Target, a Sel1 repeat family protein from Halieaceae (possibly a single domain of it): MKITTELSQGIRAFNKRHYEEAFRLLEPLAEAGELRAQLILARLYYAGNGVEKSDSRYHYWLQKSADSGDKSSRARVKKLHRQGKLS

Starting nanobody (VHH): QVQLVESGGGLVQPGGSLRLSCAASGSTSSIISMGWYRQAPGKQRELVAHISVDDITVYADSVKGRFTISRDNAKNTVYLQMNSLKPEDTAVYYCNERPYYRLPSGYYGPYGADSWGQGTQVTVSS

Structure prediction before any mutation:
């Protein structure tokens, strides 16, 4: 398994604004539970960078990040629930 | 539209094996990722195994080395070979399909919504 190498490549692509490449490299890692990949996917869907903008997929990855222990994501999920934006 | 039909679940003793199958029909894209998720009572649905559009496989840590995901693109079917089953593997197992389209760059972008099967029960009990 080369998770740290591929994660670094995906983060680097994201930082270079090569969003389609970042998505390709990071999507499998996010599915595997890698928090940093999950956070980046959420940002990509929120902004529509490299993927079509999608609030539903943004919320999905935000929830997965919260489940993976990210406190900022937990707070945002709670705020979205209070606003009625999560189903 | 898209229909996912799981089969292969059942009751098995610890240490046993099962093979789950999921056949997709009505898919709107030939470019898809597929996966298996599971949900035990009182728990959130969690990934078990996923196979990407590029045939990259990922597994939950709890099943790595025991489960193998594979697919037959000609049949739009994904499989999960489950070996060395433990009571902790008891759950409803769901099949997932995510459609993609080819971007001008040559990369793939997801579109629409994921499709889910109805689930198949796997029970590991002595």
């Amino acid at each position: 398994m080369k998770i740290t190498t591929e994660l670094s490549q995906g983060i680097r692509a994201f930082n270079k604004r090569h969003y389609e490449e970042a998505f390709r490299l990071l999507e499998p890692l996010a599915e595997a539970g890698e928090l940093r990949a999950q956070l980046i996917l959420a940002r990509l869907y929120y902004a529509g960078n490299g993927v079509e903008k999608s609030d539903s997929r943004y919320h999905y990855w935000l929830q997965k990040s919260a489940d993976s222990g990210d406190k900022s994501s937990r707070a945002r999920v709670k705020k979205l629930h209070r606003q009625g934006k999560l189903s | 539209q898209v229909q996912l039909v799981e089969s292969g679940g059942g009751l098995v003793q610890p240490g046993g094996s099962l093979r789950l199958s999921c056949a997709a029909s009505g898919s709107t894209s030939s470019i898809i990722s597929m996966g298996w998720y599971r949900q035990a009572p009182g728990k959130q649905r969690e990934l078990v195994a996923h196979i990407s559009v590029d045939d990259i496989t990922v597994y939950a840590d709890s099943v790595k080395g025991r489960f193998t995901i594979s697919r037959d693109n000609a049949k739009n079917t994904v499989y999960l070979q489950m070996n060395s089953l433990k009571p902790e593997d008891t759950a409803v197992y769901y099949c997932n399909e995510r459609p993609y389209y080819r971007l001008p760059s040559g990369y793939y972008g997801p579109y629409g919504a994921d499709s889910w099967g109805q689930g198949t029960q796997v029970t590991v009990s002595s």

The site is a mostly helical patch of the target. Its acidic Glu20, Glu27 and Glu31 are interspersed with Phe23, Arg24, Pro28 and Ala32, and nearby lie Tyr45, Arg57 and a loop spanning Gly48 to Glu52. The nanobody starts out meeting this surface with CDR2, CDR3 and part of its framework. Its numbering is sequential, not an antibody scheme. Nothing here has been assayed: the structures and all effects on binding are computed.

Each mutant carries one swap in the nanobody and is compared with the current lead, which at first is the starting sequence.

Ser105→Gly removes a CDR3 hydroxyl that hydrogen-bonds to the target's Glu20. Predicted binding is greatly reduced, and the mutant cannot be placed reliably on the target. Glycine has no side chain to offer the carboxylate and also makes a loop more flexible, so either effect could be responsible.

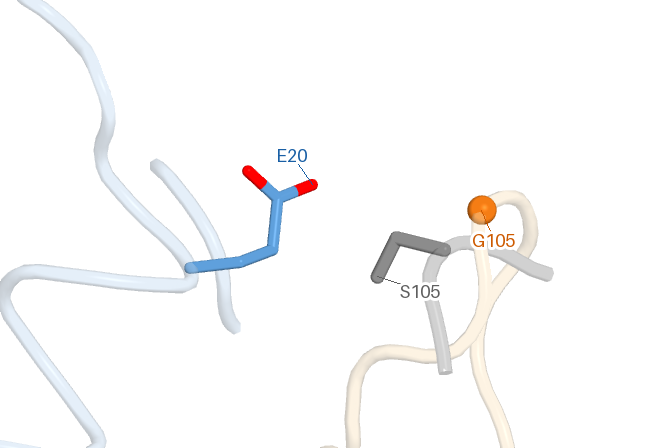
Ser105→Gly beside Glu20, with the old side chain in gray, the new one in orange and target residues in blue. Dashes in these pictures mark polar contacts in a single prediction; a bond that most other predictions lack is treated as absent in the text.

Arg98→Asp reverses the charge of a CDR3 residue that forms salt bridges with the target's Glu27 and Glu31 while lying near the like-charged Arg57. The predicted effect is strongly negative, with no dependable binding geometry. Aspartate probably faces repulsion from the glutamates, outweighing any attraction to Arg57.

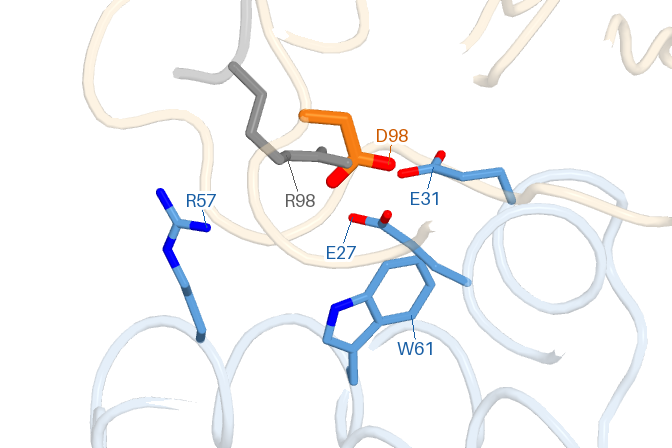
Arg98→Asp laid onto the starting pose, with target Glu27, Glu31, Arg57 and Trp61.

Arg98→Tyr puts a neutral aromatic in place of the same salt-bridging arginine. The modelled interaction gets much weaker, and its geometry is again uncertain. Since a neutral residue fares badly as well as an acidic one, the pairing of a positive charge with target Glu27 and Glu31 seems to be what matters.

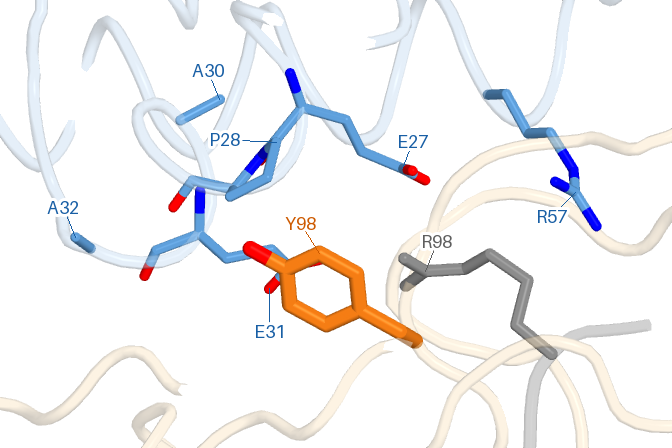
Arg98→Tyr laid onto the starting pose, among target residues including Glu27, Glu31 and Arg57.

Val58→Leu lengthens a CDR2 side chain that rests against the target's Pro28 and Ala32. Predicted binding is reduced, and the mutant has no well-defined position. Both residues are hydrophobic, so shape is the likely issue: compact valine may fit this shallow surface better.

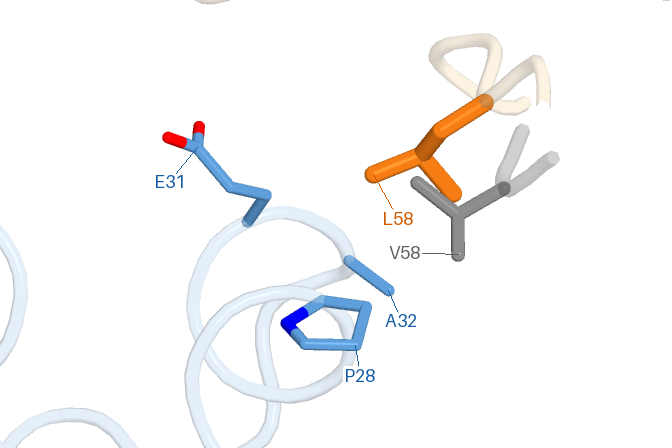
Val58→Leu with target Pro28, Glu31 and Ala32.

Ala113→Thr alters a CDR3 residue that only grazes the target's Arg57. Predicted binding is essentially unchanged, and the swap is not kept. Threonine makes the same marginal contact, so its extra methyl and hydroxyl apparently find little to do.

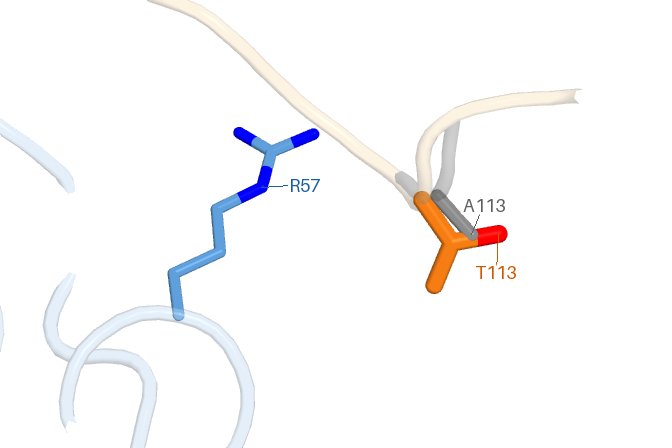
Ala113→Thr next to target Arg57.

Pro110→Ser replaces a rigid CDR3 residue that sits against the target's Phe23, Tyr45 and Val51. The predicted effect is positive, and this mutant becomes the current lead. Serine itself only brushes target Glu52 and Arg57, but the whole nanobody shifts. Its His50 gains a hydrogen bond to target Glu27, and its Ser52 and Ile56 settle against Pro28. In exchange, nanobody Leu47 leaves Glu31 and Tyr100 leaves Glu27. Removing proline's backbone constraint may allow a better seating of CDR2.

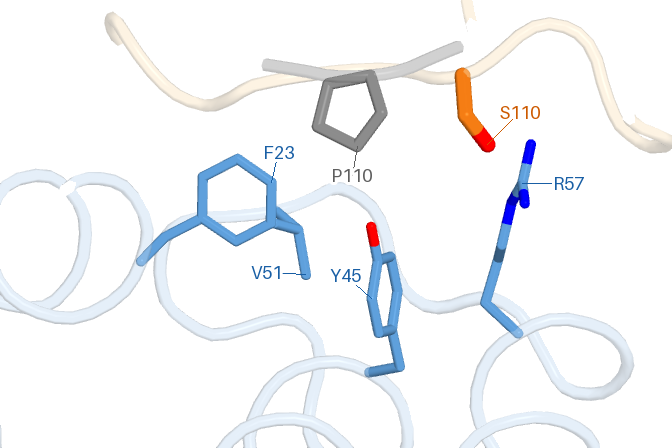
Pro110→Ser with target Phe23, Tyr45, Val51 and Arg57.

Ser110→Trp puts a large ring where serine skims the target's Glu52 and Arg57. The modelled interaction gets weaker. Tryptophan does lie against target Ser54 and Arg57, but the nanobody's Arg98 loses its packing with Arg57. The added bulk may disturb neighbouring contacts more than it contributes.

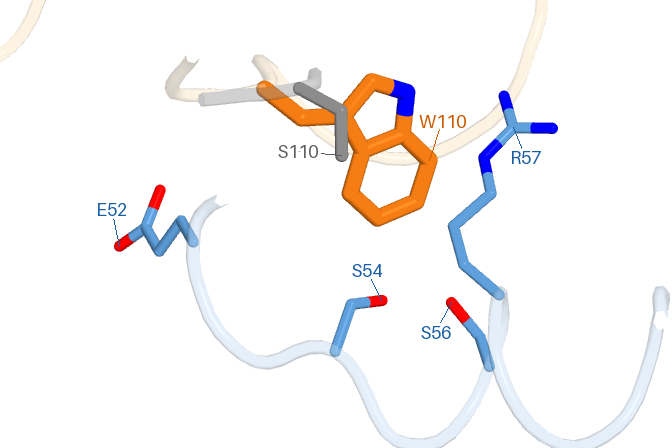
Ser110→Trp with target Glu52, Ser54, Ser56 and Arg57.

Tyr100→Phe takes the hydroxyl off a CDR3 ring that, in the current lead, leans on the target's Phe23. Predicted binding is reduced. Phenylalanine keeps that packing, so the contacts do not explain the loss, although the hydroxyl evidently has some value.

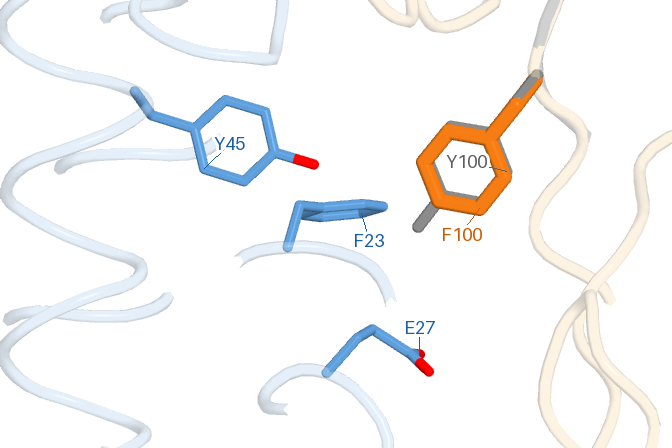
Tyr100→Phe with target Phe23, Glu27 and Tyr45.

His50→Tyr enlarges a CDR2 residue that hydrogen-bonds to the target's Glu27 and lies across Glu27, Pro28 and Glu31. Predicted binding is improved, and the swap joins Ser110 in the current lead. Tyrosine preserves all of these contacts. Around it, nanobody Leu47 now meets target Glu31 and Ala32, and Tyr100 recovers its hydrogen bond to Glu27. The larger ring probably fits the helix surface better while still offering a donor to the carboxylate.

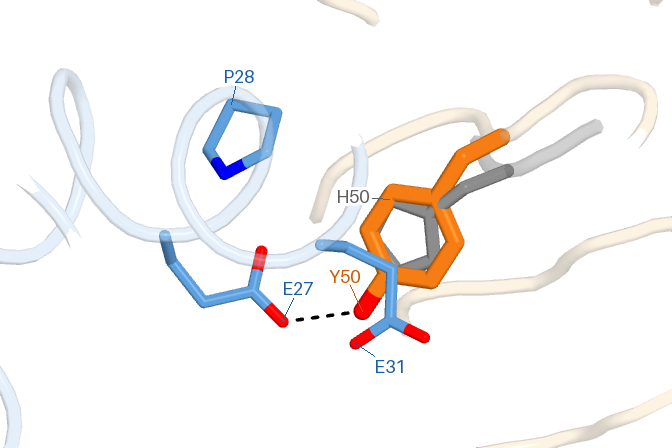
His50→Tyr with target Glu27, Pro28 and Glu31.

Tyr107→Lys exchanges a CDR3 ring, now in contact with the target's Glu20, Asn49, Gly50 and Val51, for a flexible, positively charged chain. The modelled interaction gets stronger, so Lys107 is carried forward alongside Tyr50 and Ser110. Lysine stays against target Gly50 and Val51 and adds a hydrogen bond to the backbone of Gly48. It forms no salt bridge, which suggests that the benefit comes from reaching an exposed backbone carbonyl with its amine.

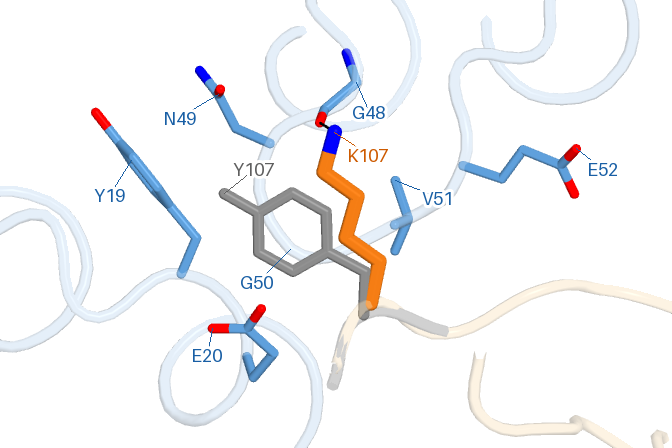
Tyr107→Lys with target Glu20 and the loop from Gly48 to Glu52.

Ser110→Asp adds a negative charge where serine now makes only glancing contact with the target's Tyr45 and Arg57. The predicted effect is negative. Aspartate forms a salt bridge with Arg57, and nanobody Ile56 and Arg98 gain packing with target Arg24 and Glu31, respectively. However, the hydrogen bond from nanobody Ser33 to Glu27 disappears, as do the contacts of nanobody Tyr37 and Leu47 with Glu31. The new ion pair seems not to repay these losses along the helix.

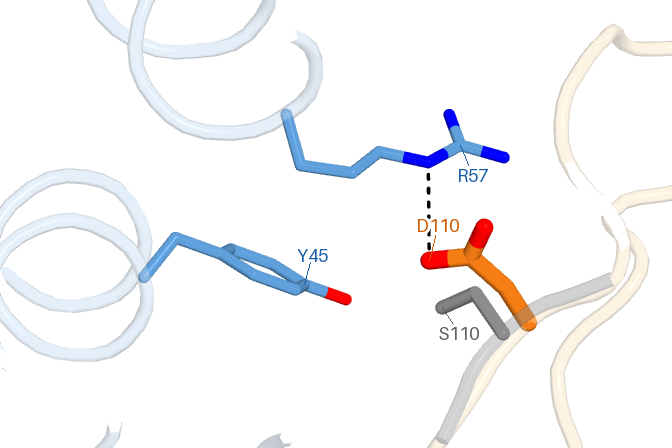
Ser110→Asp with target Tyr45 and Arg57.

Tyr50→Lys introduces a positive charge in place of the ring that covers the target's Glu27, Pro28 and Glu31 and hydrogen-bonds to Glu27. Predicted binding is sharply reduced, and no trustworthy arrangement of the complex emerges. Although its charge complements the glutamates, a slender lysine probably cannot replace the ring's broad contact.

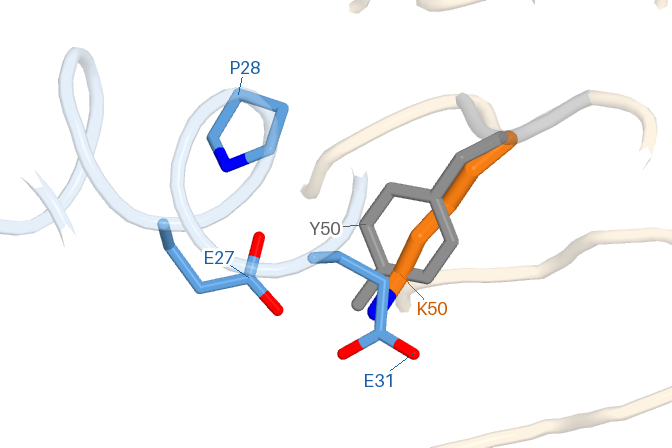
Tyr50→Lys laid onto the current lead's pose, with target Glu27, Pro28 and Glu31.

Ser52→Phe places a bulky aromatic in CDR2, where serine nestles against the target's Pro28. The predicted effect is large and negative, leaving the nanobody's placement in doubt. Aromatic rings often stack well on proline, but there is probably too little room for one here.

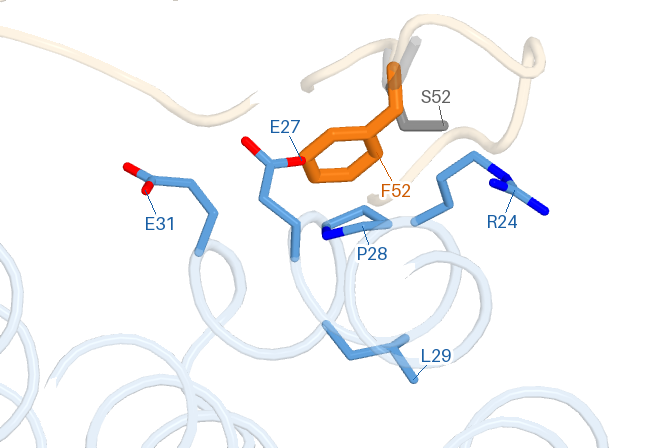
Ser52→Phe laid onto the current lead's pose, with Pro28 and neighbouring target residues.

Tyr50→Arg sets a guanidinium group where tyrosine bonds to the target's Glu27 and spans Pro28 and Glu31. The modelled interaction gets far weaker. Arginine makes a salt bridge with Glu31, but the ring's contacts are gone, along with the hydrogen bond from nanobody Ser33 to Glu27. Taken with the histidine and lysine results, this suggests that position 50 needs a hydrogen-bonding ring more than a charge.

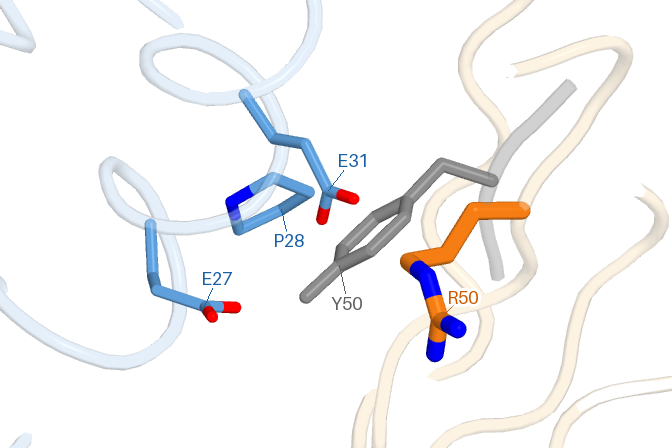
Tyr50→Arg with target Glu27, Pro28 and Glu31.

Tyr100→Asp substitutes a short acid for a ring that now touches the target's Phe23 and Glu27 and hydrogen-bonds to the latter. Predicted binding is heavily reduced, and the model cannot settle on a bound position. Aspartate gives up the aromatic surface and would probably repel Glu27. The earlier phenylalanine result suggests that the ring alone is not enough either.

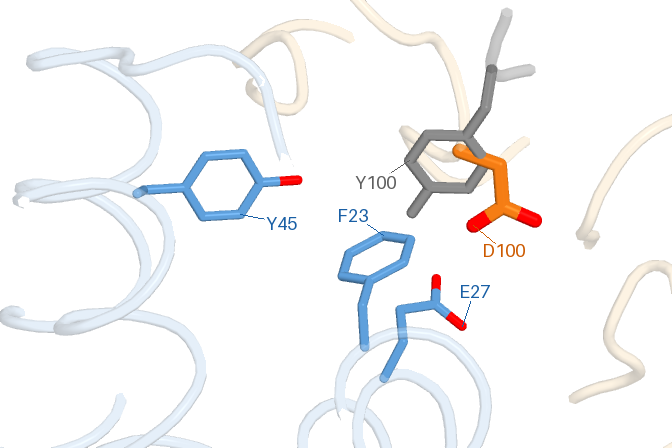
Tyr100→Asp laid onto the current lead's pose, with target Phe23, Glu27 and Tyr45.

Ser110→Pro restores the original residue, now alongside Tyr50 and Lys107, where serine lightly touches the target's Tyr45 and Arg57. The predicted effect is strongly negative. Proline does not recover its former packing and merely brushes target Glu52. Nanobody Ser33 and Tyr101 lose their hydrogen bonds to Glu27 and Glu52, respectively, and nanobody Val53 parts from Arg24. With serine preferred to proline, tryptophan and aspartate, this position seems to matter mainly for how it lets the rest of the nanobody sit.

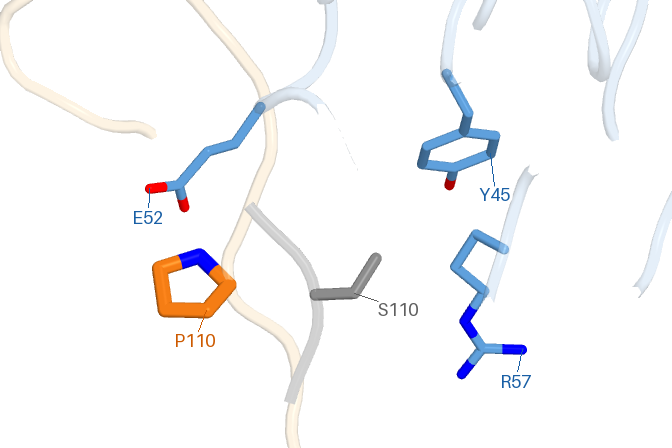
Ser110→Pro with target Tyr45, Glu52 and Arg57.

Ser33→Leu makes a larger, nonpolar residue of the CDR1 serine that hydrogen-bonds to the target's Glu27. The modelled interaction gets much weaker. Leucine hardly contacts Glu27, and nanobody Leu47, Ser52 and Val53 lose their packing with target Glu31, Pro28 and Arg24, respectively. Besides removing a donor, the bulkier side chain may push this face of the nanobody off the helix.

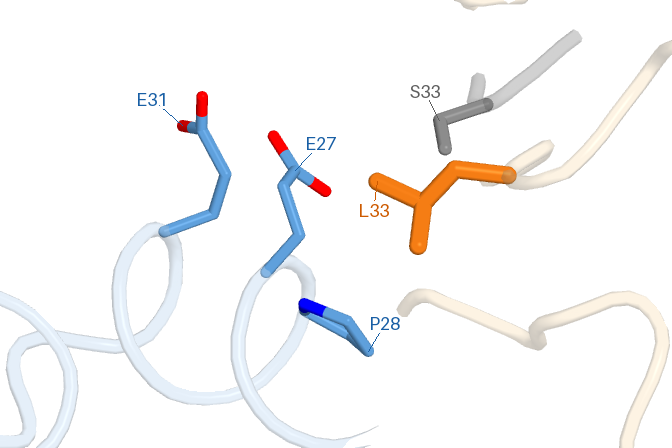
Ser33→Leu with target Glu27, Pro28 and Glu31.

Lys107→Thr shortens the side chain that reaches the backbone of the target's Gly48 and runs along Gly50 and Val51. Predicted binding is reduced. Threonine still meets Gly50 and Val51, and both it and nanobody Tyr101 gain packing with target Glu52, but the hydrogen bond to Gly48 is lost. Neither threonine nor tyrosine makes that bond, which supports it as the source of lysine's advantage.

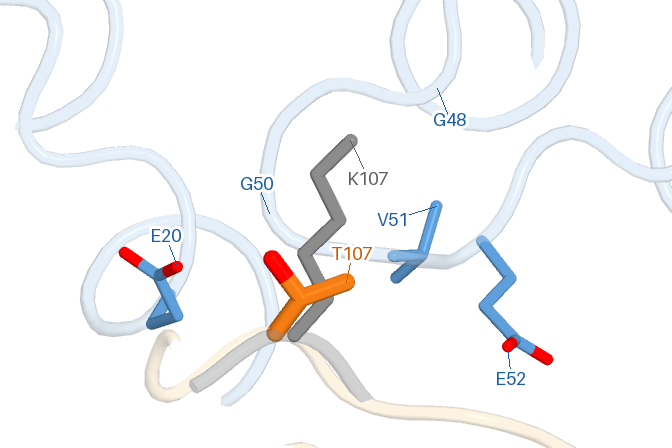
Lys107→Thr with target Glu20, Gly48, Gly50, Val51 and Glu52.

The best design overall combines His50→Tyr, Tyr107→Lys and Pro110→Ser. Its predicted binding is greatly improved over the start, though confidence in the modelled interface is only moderate.

Final nanobody: QVQLVESGGGLVQPGGSLRLSCAASGSTSSIISMGWYRQAPGKQRELVAYISVDDITVYADSVKGRFTISRDNAKNTVYLQMNSLKPEDTAVYYCNERPYYRLPSGKYGSYGADSWGQGTQVTVSS

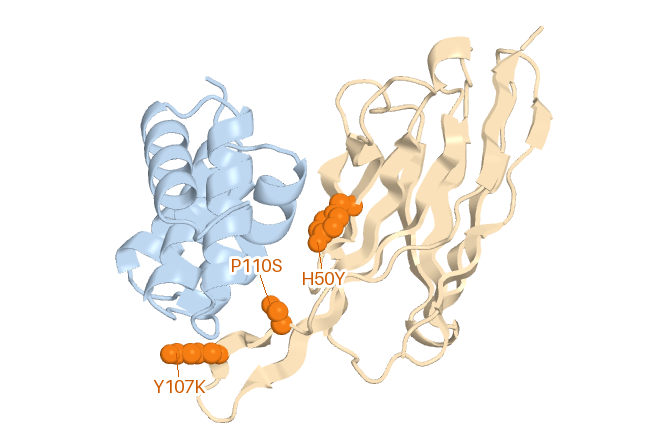
The final complex, with the target in pale blue, the nanobody in pale orange and side chains that differ from the start as orange spheres.

The predictions favor a binder built around the target's Glu27, Pro28 and Glu31. In this nanobody, that means a positive Arg98 bridging the glutamates, a small hydroxyl at Ser33, and tyrosines at 50 and 100 that combine ring packing with hydrogen bonds to Glu27. Around target Pro28 and Ala32, they favor the compact nanobody residues Ser52 and Val58. At the target's loop, a long donor such as Lys107 does best, while nanobody position 110 prefers a small, neutral serine.

Other nanobody contacts in the final model were never varied, so their value is less certain. Tyr37 hydrogen-bonds to target Glu31, Asp54 and Asp114 pair with target Arg24 and Arg57, and Tyr108 lies over target Glu20, Phe23 and Arg24 while making backbone hydrogen bonds to the loop.

The predictions argue against acids at nanobody positions 98 and 100, extra bulk at 33, 52 and 58, a basic chain in place of the ring at 50, and proline, tryptophan or aspartate at 110. Glycine at 105 is also disfavored, though it was tried only in the starting design. Above all, they disfavor gaining a salt bridge at the cost of the packing and hydrogen bonds around the target's Glu27 and Glu31.